A phenylalanine on a helix, flanked by a methionine, a histidine and an aspartate, is the landmark of this site on sirohydrochlorin chelatase from Saccharicrinis aurantiacus. The binder is a nanobody. All structures and binding outcomes here are computed predictions, not experimental measurements.

Target sequence: MQNTTLIILGHGSKSKNAIEDFNYIVKLVADKNEFKNVAGAHMEIAEPSLQDVVKDLYEKGERDFVIFPYFLYNGMHIRFDIPGILDKLKAEYEGISFDFTAPIGQDPIMADLIVNKVSTHIAAK

Starting nanobody: QVQLVESGGGLVQAGGSLRLSCAASGSIADAIRVGWYRQAPGKQRELVAAINSGGRILYADSVKGRFTLSRDNAKNTVYLQMNSLKPEDTAVYYCNVKLSRDYWGQGTQVTVSS

Structure prediction before any mutation:
Amino acid sequence: MQNTTLIILGHGSKSKNAIEDFNYIVKLVADKNEFKNVAGAHMEIAEPSLQDVVKDLYEKGERDFVIFPYFLYNGMHIRFDIPGILDKLKAEYEGISFDFTAPIGQDPIMADLIVNKVSTHIAAK
Amino acid sequence: QVQLVESGGGLVQAGGSLRLSCAASGSIADAIRVGWYRQAPGKQRELVAAINSGGRILYADSVKGRFTLSRDNAKNTVYLQMNSLKPEDTAVYYCNVKLSRDYWGQGTQVTVSS
């Protein structure tokens, strides 16, 4: 994946703590050194927006983006709002392409994560 | 801040038509989503129709073929043309515009009598 530009897309929040938590996850993914570029973006409320991040990276020469929605559920945002944003960006930027992944959702790793966090919490008592 | 004011609601006989309008106090051209929701007494608010920023339109199954959603960005206005109205369409209709956040109007009553 060393030729992949990844945008991790969060919902957005007014909460400074929520933004910091999101940025921490983005940093952890970047630190894996599995991707050419890793950027965090927000659908609404918080900066930078998805549109801002795409504009910046496009101006720096990036054309092919993988969009990973940091969302638990496949709701209206995943099924309607974000696809609309991506369609508009495809119309605005020559040669751009987007690969929009499934959200975190029903991944078996989520079950392992829950068990680990609960076990660690109980053990630290 | 964006304010939304709905108009065009009222009492109409079944089979009739109404056109709802929603005037926005600011630009809606860059909205992520614009549309209409409705809420009947004792029921949850439900989507009626929406346009996303890419121009794709989504209708609730119960209104497909009868309702037409449109927008006029120059007038910052969203329209809902409602044809072949049924008593089941009776509800308060709310305009919704999603920019950096969701904005809602105060609602307009639509009552369809048999």
């Amino acid at each position: 994946m060393q030729n992949t530009t990844l945008i991790i897309l969060g919902h957005g929040s007014k909460s400074k703590n929520a933004i910091e938590d999101f940025n921490y996850i983005v940093k952890l993914v970047a630190d894996k050194n599995e991707f050419k570029n890793v950027a965090g973006a927000h659908m609404e409320i918080a900066e930078p927006s998805l549109q801002d991040v795409v504009k910046d990276l496009y101006e720096k020469g990036e054309r092919d983006f993988v969009i990973f929605p940091y969302f638990l559920y496949n709701g209206m945002h995943i099924r309607f709002d974000i696809p609309g944003i991506l369609d508009k960006l495809k119309a605005e930027y020559e040669g751009i392409s987007f690969d929009f992944t499934a959200p975190i959702g029903q991944d078996p790793i989520m079950a392992d994560l829950i068990v680990n966090k609960v076990s660690t919490h109980i053990a630290a008592k | 801040q964006v304010q939304l004011v709905e108009s065009g609601g009222g009492l109409v006989q079944a089979g009739g038509s109404l056109r709802l309008s929603c005037a926005a106090s600011g630009s809606i051209a860059d909205a992520i989503r614009v549309g209409w929701y409705r809420q009947a007494p004792g029921k949850q608010r439900e989507l009626v129709a929406a346009i996303n920023s890419g121009g794709r339109i989504l209708y609730a199954d119960s209104v497909k073929g009868r309702f037409t959603l449109s927008r006029d960005n120059a007038k910052n206005t969203v329209y809902l043309q409602m044809n072949s109205l049924k008593p089941e369409d009776t509800a308060v209709y709310y305009c919704n515009v999603k920019l950096s956040r969701d904005y809602w109007g105060q609602g307009t009553q639509v009552t369809v009598s048999s």

Numbering runs sequentially along each chain, without an antibody scheme. That phenylalanine, target Phe80, lies against binder Arg33 in CDR1 and Ala50, Asn52 and Leu58 in CDR2. Arg33 also forms a salt bridge with target Asp81. On either side, binder Asp30 pairs with target Lys88, and Lys98 of CDR3 with Glu44 in a target loop. This nanobody begins as the current lead.

### Design 1: CDR1 and CDR3

Arg33Tyr/Leu99His/Ser100Ala is far less likely to bind, by the model, and has no reliable placement. Binder Arg33 rests against target Met76 and Phe80 while pairing with Asp81, whereas binder Leu99 and Ser100 only graze the target loop. Losing the positive charge is the likeliest cause, though it is not isolated.

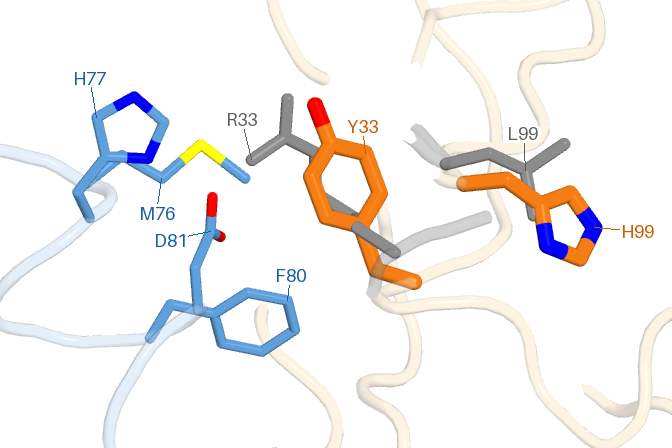
Arg33Tyr/Leu99His near target Met76, Phe80 and Asp81, with old side chains gray, new ones orange and target residues blue. Each close-up shows one of several predicted models, with close polar atoms joined by dashes; the text goes by what most predictions agree on, which may be fewer bonds.

### Design 2: CDR1 and CDR2

With Asp30Gln/Asn52Gly/Ser53Val, predicted affinity falls. The salt bridge to target Lys88 becomes a hydrogen bond, and binder Gly52 cannot reproduce asparagine's hydrogen bond to the target Phe80 backbone. Binder Val53 trades hydrogen bonds for packing against target Ile85 and Lys88. A new salt bridge from binder Arg56 to target Asp87 apparently does not cover these losses.

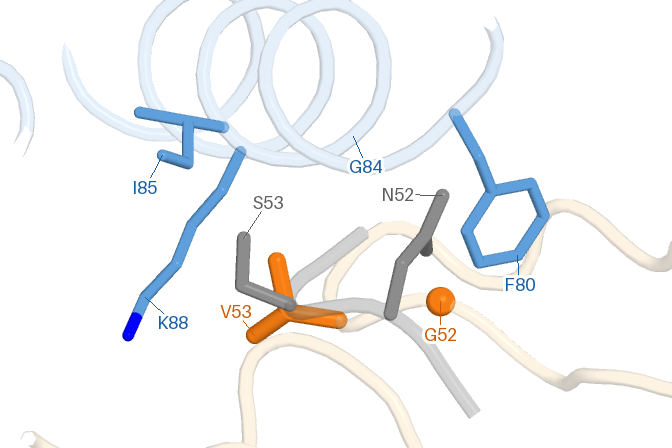
Asn52Gly/Ser53Val beside target Phe80, Gly84, Ile85 and Lys88.

### Design 3: positions 30, 32 and 52

Asp30Glu/Ile32Tyr/Asn52Leu is predicted to diminish binding greatly. No dependable complex emerges, so the new contacts are unknown. Leucine is close to asparagine in size, but its side chain cannot hydrogen-bond to the target Phe80 backbone. That is one possible explanation, and the other edits could contribute.

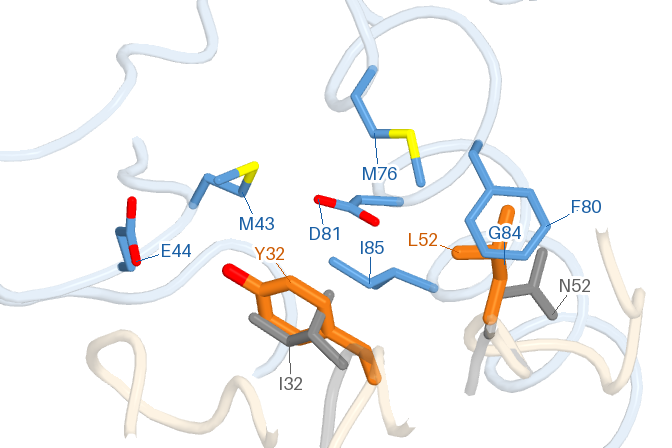
Ile32Tyr/Asn52Leu laid onto the earlier design's pose, near target Glu44, Phe80, Asp81 and Ile85.

### Design 4: position 54

Gly54Asn alone makes predicted affinity decrease. The binder's glycine forms a backbone-to-backbone hydrogen bond with target Gly84, while asparagine instead leans on Gly84 and Asp87. Facing glycines let main chains approach closely, and a side chain probably gets in the way.

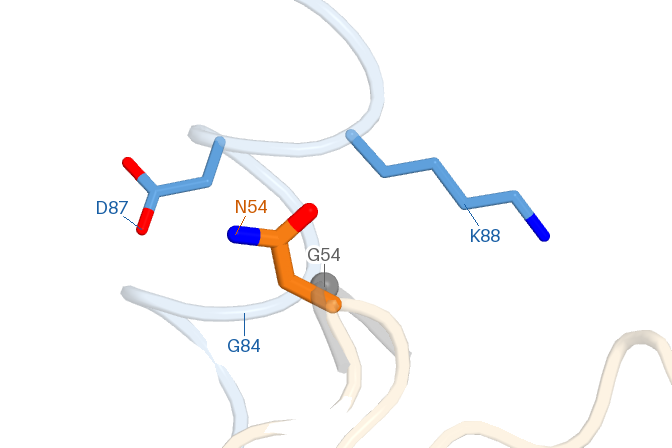
Gly54Asn opposite target Gly84, Asp87 and Lys88.

### Design 5: positions 30, 33 and 100

After Asp30Gln/Arg33Ile/Ser100Thr, predicted affinity falls steeply, and the binding arrangement is uncertain. The edits remove the charges that pair with target Lys88 and Asp81. Isoleucine offers a hydrophobic surface but lacks arginine's reach and charge, which may be the main problem.

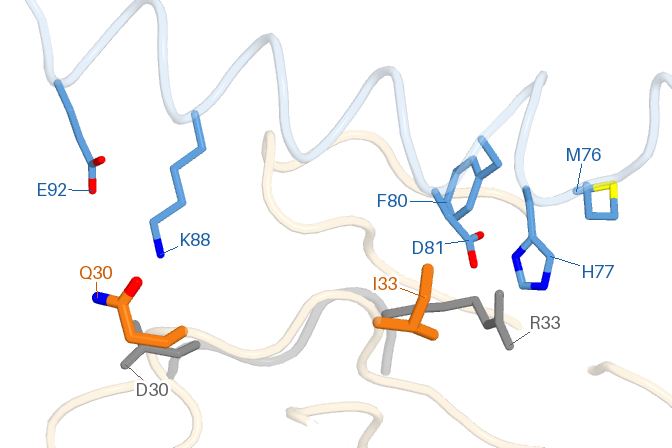
Asp30Gln/Arg33Ile with target Met76, Phe80, Asp81 and Lys88.

### Design 6: an edit in each CDR

Ile32Leu/Ile51Phe/Arg101Ile leaves predicted affinity about the same, so the starting nanobody remains the current lead. Binder Leu32 keeps contact with target Ile85 but not Asp81, binder Lys98 leaves target His77, and binder position 51 stays peripheral. Removing binder Arg101 takes a like charge away from target Lys14, perhaps offsetting the lost packing.

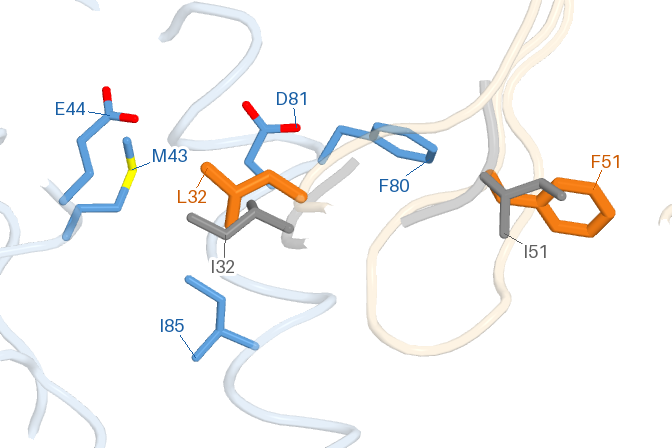
Ile32Leu/Ile51Phe near target Phe80, Asp81 and Ile85.

### Design 7: position 53

Ser53Asn is predicted to boost binding and becomes the current lead. Serine hydrogen-bonds to the backbone of target Gly84 and Ile85, whereas asparagine nestles against both and extends to Lys88. The broader contact from a somewhat larger polar side chain seems worth more than the hydrogen bonds it replaces.

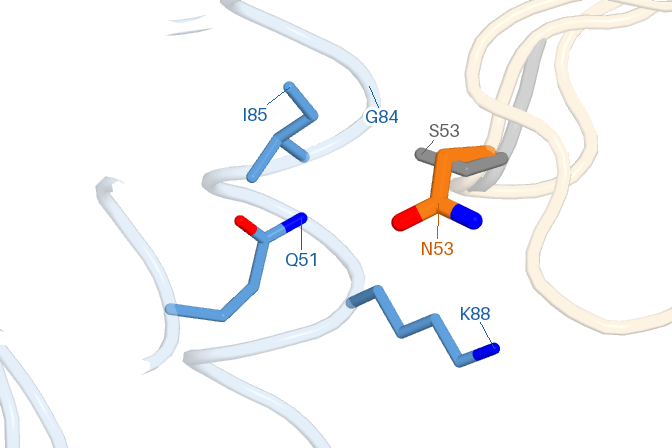
Ser53Asn beside target Gly84, Ile85 and Lys88.

### Design 8: CDR2 and CDR3

Adding Ile57Arg/Leu99Phe/Arg101Ile makes the nanobody less likely to bind, by the model. Binder position 57 still only brushes target Phe80, Phe99 has no lasting contact, and Ile101 skims target Ile45. Binder Ser100 even gains a hydrogen bond to the Ile45 backbone, so the contacts do not explain the decline.

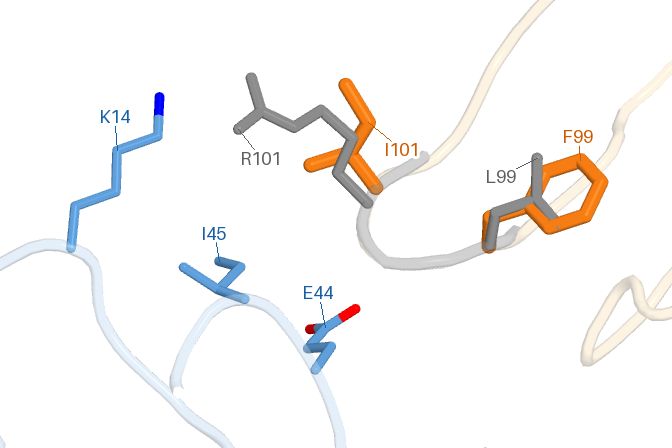
Leu99Phe/Arg101Ile near target Lys14, Glu44 and Ile45.

### Design 9: position 58

With Leu58Asn, predicted affinity decreases sharply. Both side chains sit against target Phe80, so the difference probably lies in the quality of the contact. Leucine covers an aromatic ring with hydrocarbon, while an amide there gives up water for little in return.

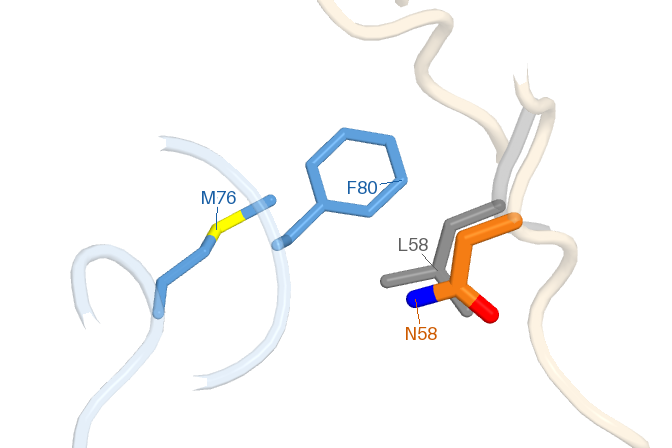
Leu58Asn with target Met76 and Phe80.

### Design 10: positions 33, 53 and 100

Arg33Tyr/Asn53Ser/Ser100Asn is much less likely to bind than the current lead, by the model, and cannot be positioned with confidence. It undoes the favorable edit at binder position 53 and again removes the charged partner of target Asp81. Both plausibly contribute, and the effect of Asn100 cannot be separated.

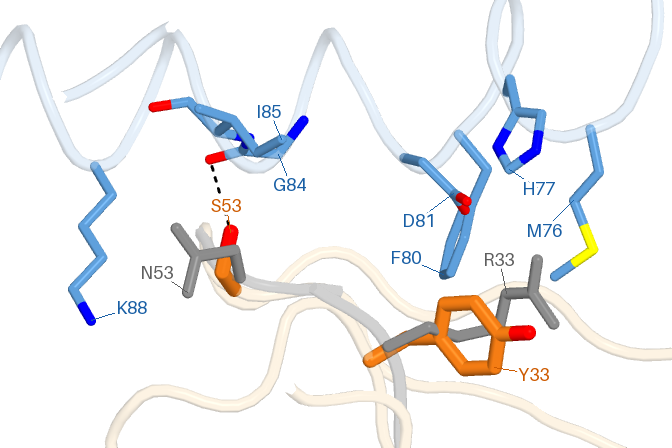
Arg33Tyr/Asn53Ser near target Phe80, Asp81, Ile85 and Lys88.

### Design 11: positions 53, 54 and 100

Asn53Leu/Gly54Lys/Ser100Asn is predicted to diminish binding severely. Binder Leu53 still meets target Ile85 and Lys88 but leaves Gly84, and binder Asn100 preserves a backbone bond with target Ile45. Binder Lys54 lies against target Gly84 and Asp87 without glycine's backbone hydrogen bond. That echoes design 4 and makes position 54 a suspect.

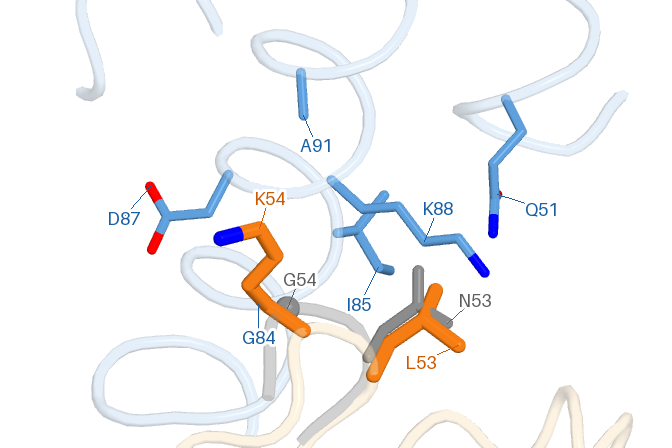
Asn53Leu/Gly54Lys alongside target Gly84, Ile85, Asp87 and Lys88.

### Design 12: position 52

On Asn52Ser alone, predicted affinity falls a long way, and no trustworthy complex remains. Binder Asn52 hydrogen-bonds to the target Phe80 backbone while fitting against Phe80 and Gly84. Serine is also polar, but is probably too short to do both jobs.

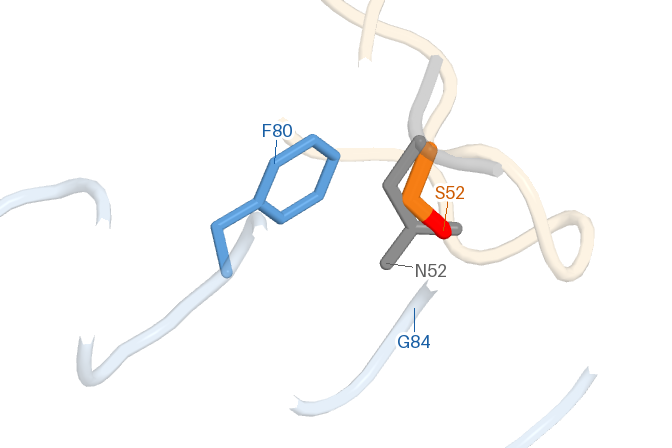
Asn52Ser next to target Phe80 and Gly84.

### Design 13: positions 30, 32 and 101

With Asp30Asn/Ile32Tyr/Arg101Gly, predicted affinity rises, and this becomes the current lead. Binder Tyr32 keeps isoleucine's contacts with target Met43, Asp81 and Ile85, reaches His77 and Glu44, and hydrogen-bonds to Glu44. Binder Asn30 holds target Lys88 by a hydrogen bond in place of a salt bridge, Gly101 removes the like charge near target Lys14, and binder Lys98 loses its salt bridge to Glu44.

The tyrosine, spanning the target's loop and helical surface, looks like the main gain, although these edits arrive together. It also appears in design 3, which suggests the trouble there lies with its companions.

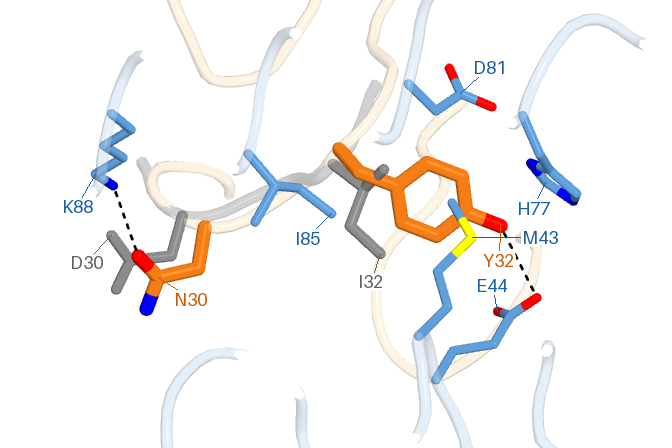
Asp30Asn/Ile32Tyr among target Met43, Glu44, His77, Asp81, Ile85 and Lys88.

### Design 14: positions 98, 100 and 102

Lys98Gln/Ser100Asn/Asp102Ser makes little difference to predicted affinity and is not kept. Binder positions 98 and 102 have no persistent target contact before or after. Asn100 simply takes over serine's hydrogen bond to the target Ile45 backbone.

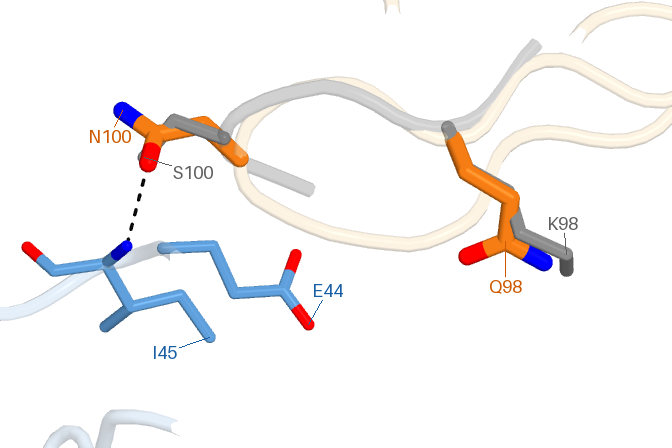
Lys98Gln/Ser100Asn near target Glu44 and Ile45.

### Design 15: positions 99, 100 and 102

For Leu99Asp/Ser100Asn/Asp102Ser, predicted affinity increases, and all the edits join the current lead. Binder Asn100 retains the bond to target Ile45 and adds one from its own backbone to target Glu44. Asp99 hardly meets the target, and Ser102 has no stable contact. Compared with design 14, the difference is gaining Asp99 and keeping Lys98, which might position CDR3 more favorably.

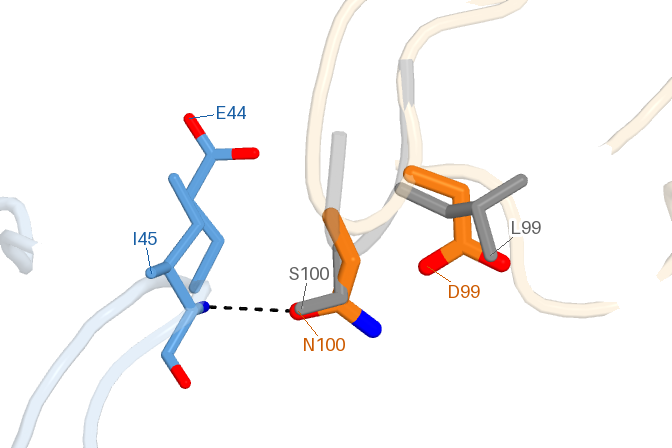
Leu99Asp/Ser100Asn beside target Glu44 and Ile45.

### Design 16: positions 32, 33 and 52

Tyr32Gln/Arg33Ser/Asn52Thr is predicted to diminish binding drastically, leaving no credible placement. The binder gives up its aromatic ring by target His77, its salt bridge to target Asp81 and its amide at the target Phe80 backbone. Any of these losses could matter.

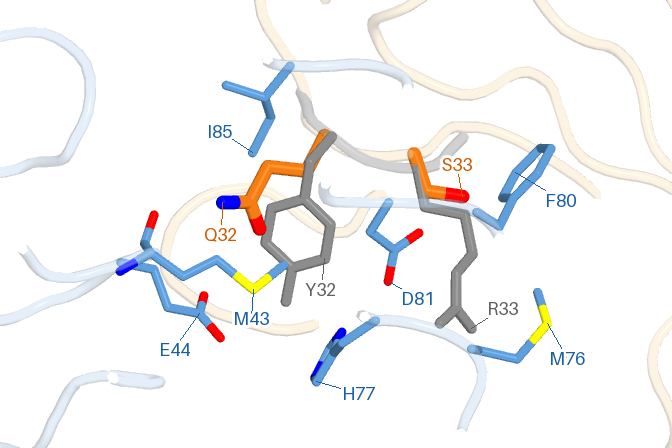
Tyr32Gln/Arg33Ser laid onto the earlier design's pose, with target Glu44, His77, Phe80 and Asp81.

### Design 17: position 57

Ile57Phe is about as likely to bind as the current lead, by the model, and is not carried forward. Either side chain makes only glancing contact with target Phe80, so the ring seems to have little to work with. Binder Arg56 loses its packing against Phe80 without an evident net cost.

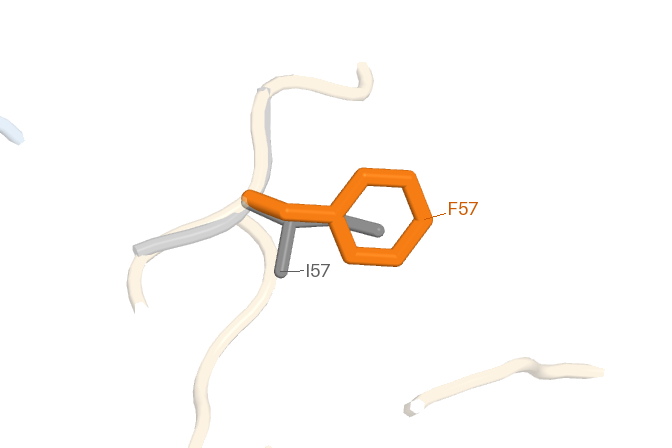
Ile57Phe, with no target residue close enough to be drawn.

### Design 18: positions 29, 32 and 57

With Ala29Lys/Tyr32Leu/Ile57Asn, predicted affinity decreases. Binder Leu32 touches target Met43, Asp81 and Ile85 but misses Glu44 and His77, and binder position 29 loses its backbone hydrogen bond to target Lys88. Position 57 stays marginal. Elsewhere, binder Asn53 and Arg56 lose packing against target Lys88 and Phe80 respectively, while Asn100 gains some against target Ile45. The cost is probably shared.

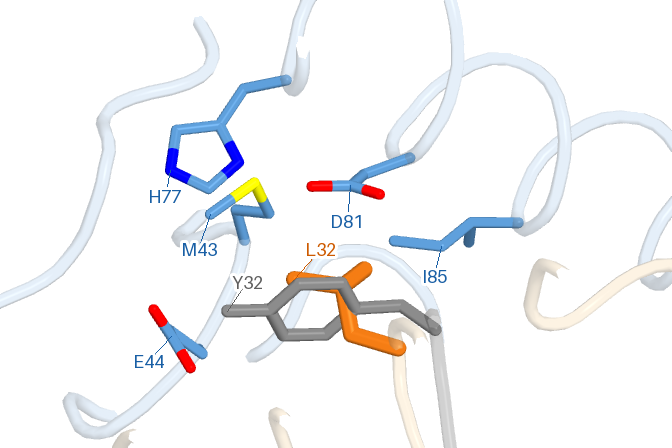
Tyr32Leu among target Met43, Glu44, His77, Asp81 and Ile85.

### Design 19: position 32

Tyr32Ala is less likely to bind, by the model. Alanine retains contact only with target Asp81, losing Met43, His77, Ile85 and the hydrogen-bonded Glu44. This single edit supports a contribution from the tyrosine itself, without separating its ring from its hydroxyl.

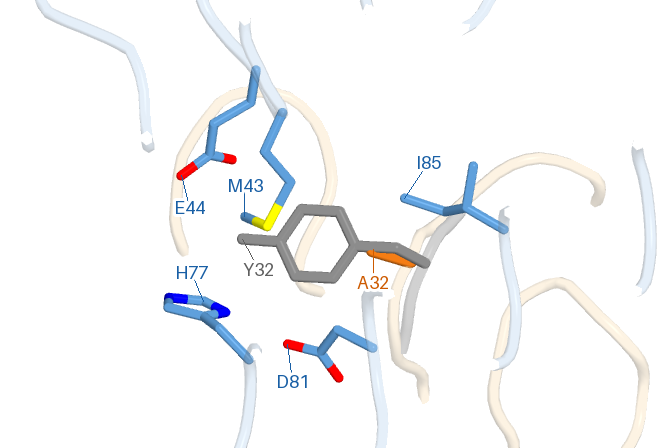
Tyr32Ala with target Met43, Glu44, His77, Asp81 and Ile85.

### What the predictions favor

The best overall is design 15, which is far more likely to bind than the starting nanobody, by the model. It carries Asp30Asn/Ile32Tyr/Ser53Asn/Leu99Asp/Ser100Asn/Arg101Gly/Asp102Ser, and its interface is predicted with confidence.

Final nanobody: QVQLVESGGGLVQAGGSLRLSCAASGSIANAYRVGWYRQAPGKQRELVAAINNGGRILYADSVKGRFTLSRDNAKNTVYLQMNSLKPEDTAVYYCNVKDNGSYWGQGTQVTVSS

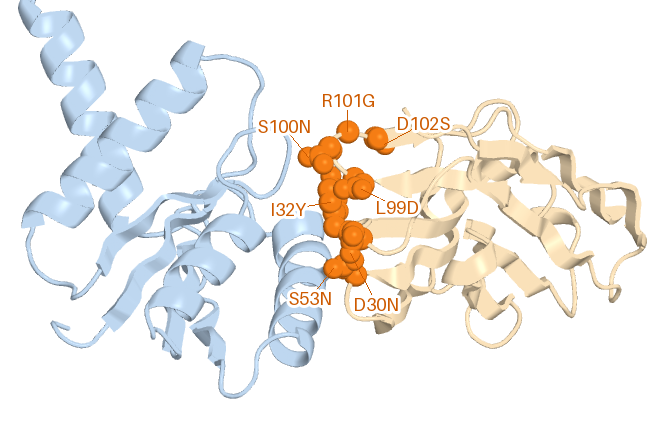
The whole final complex, with the target pale blue, the binder pale orange and side chains that differ from the start as orange spheres.

The predictions favor a binder that surrounds target Phe80, with hydrophobic Leu58 against it, the Asn52 amide at its backbone, and a long, positive Arg33 that also pairs with target Asp81. Single edits support Leu58 and Asn52, while the case for Arg33 rests on combined edits. Further along the target helix, the predictions favor glycine at binder position 54 for a close backbone approach, and asparagine at 53 against target Ile85 and Lys88.

Toward the target loop, they favor tyrosine at binder position 32, large enough to reach target His77 and able to hydrogen-bond to Glu44, together with a CDR3 that hydrogen-bonds to target Glu44 and Ile45. The starting salt bridges from binder positions 30 and 98 appear replaceable. The changes to avoid in the binder are adding a side chain at 54, making 58 polar, shortening 52, removing the charge at 33 and shrinking the tyrosine at 32.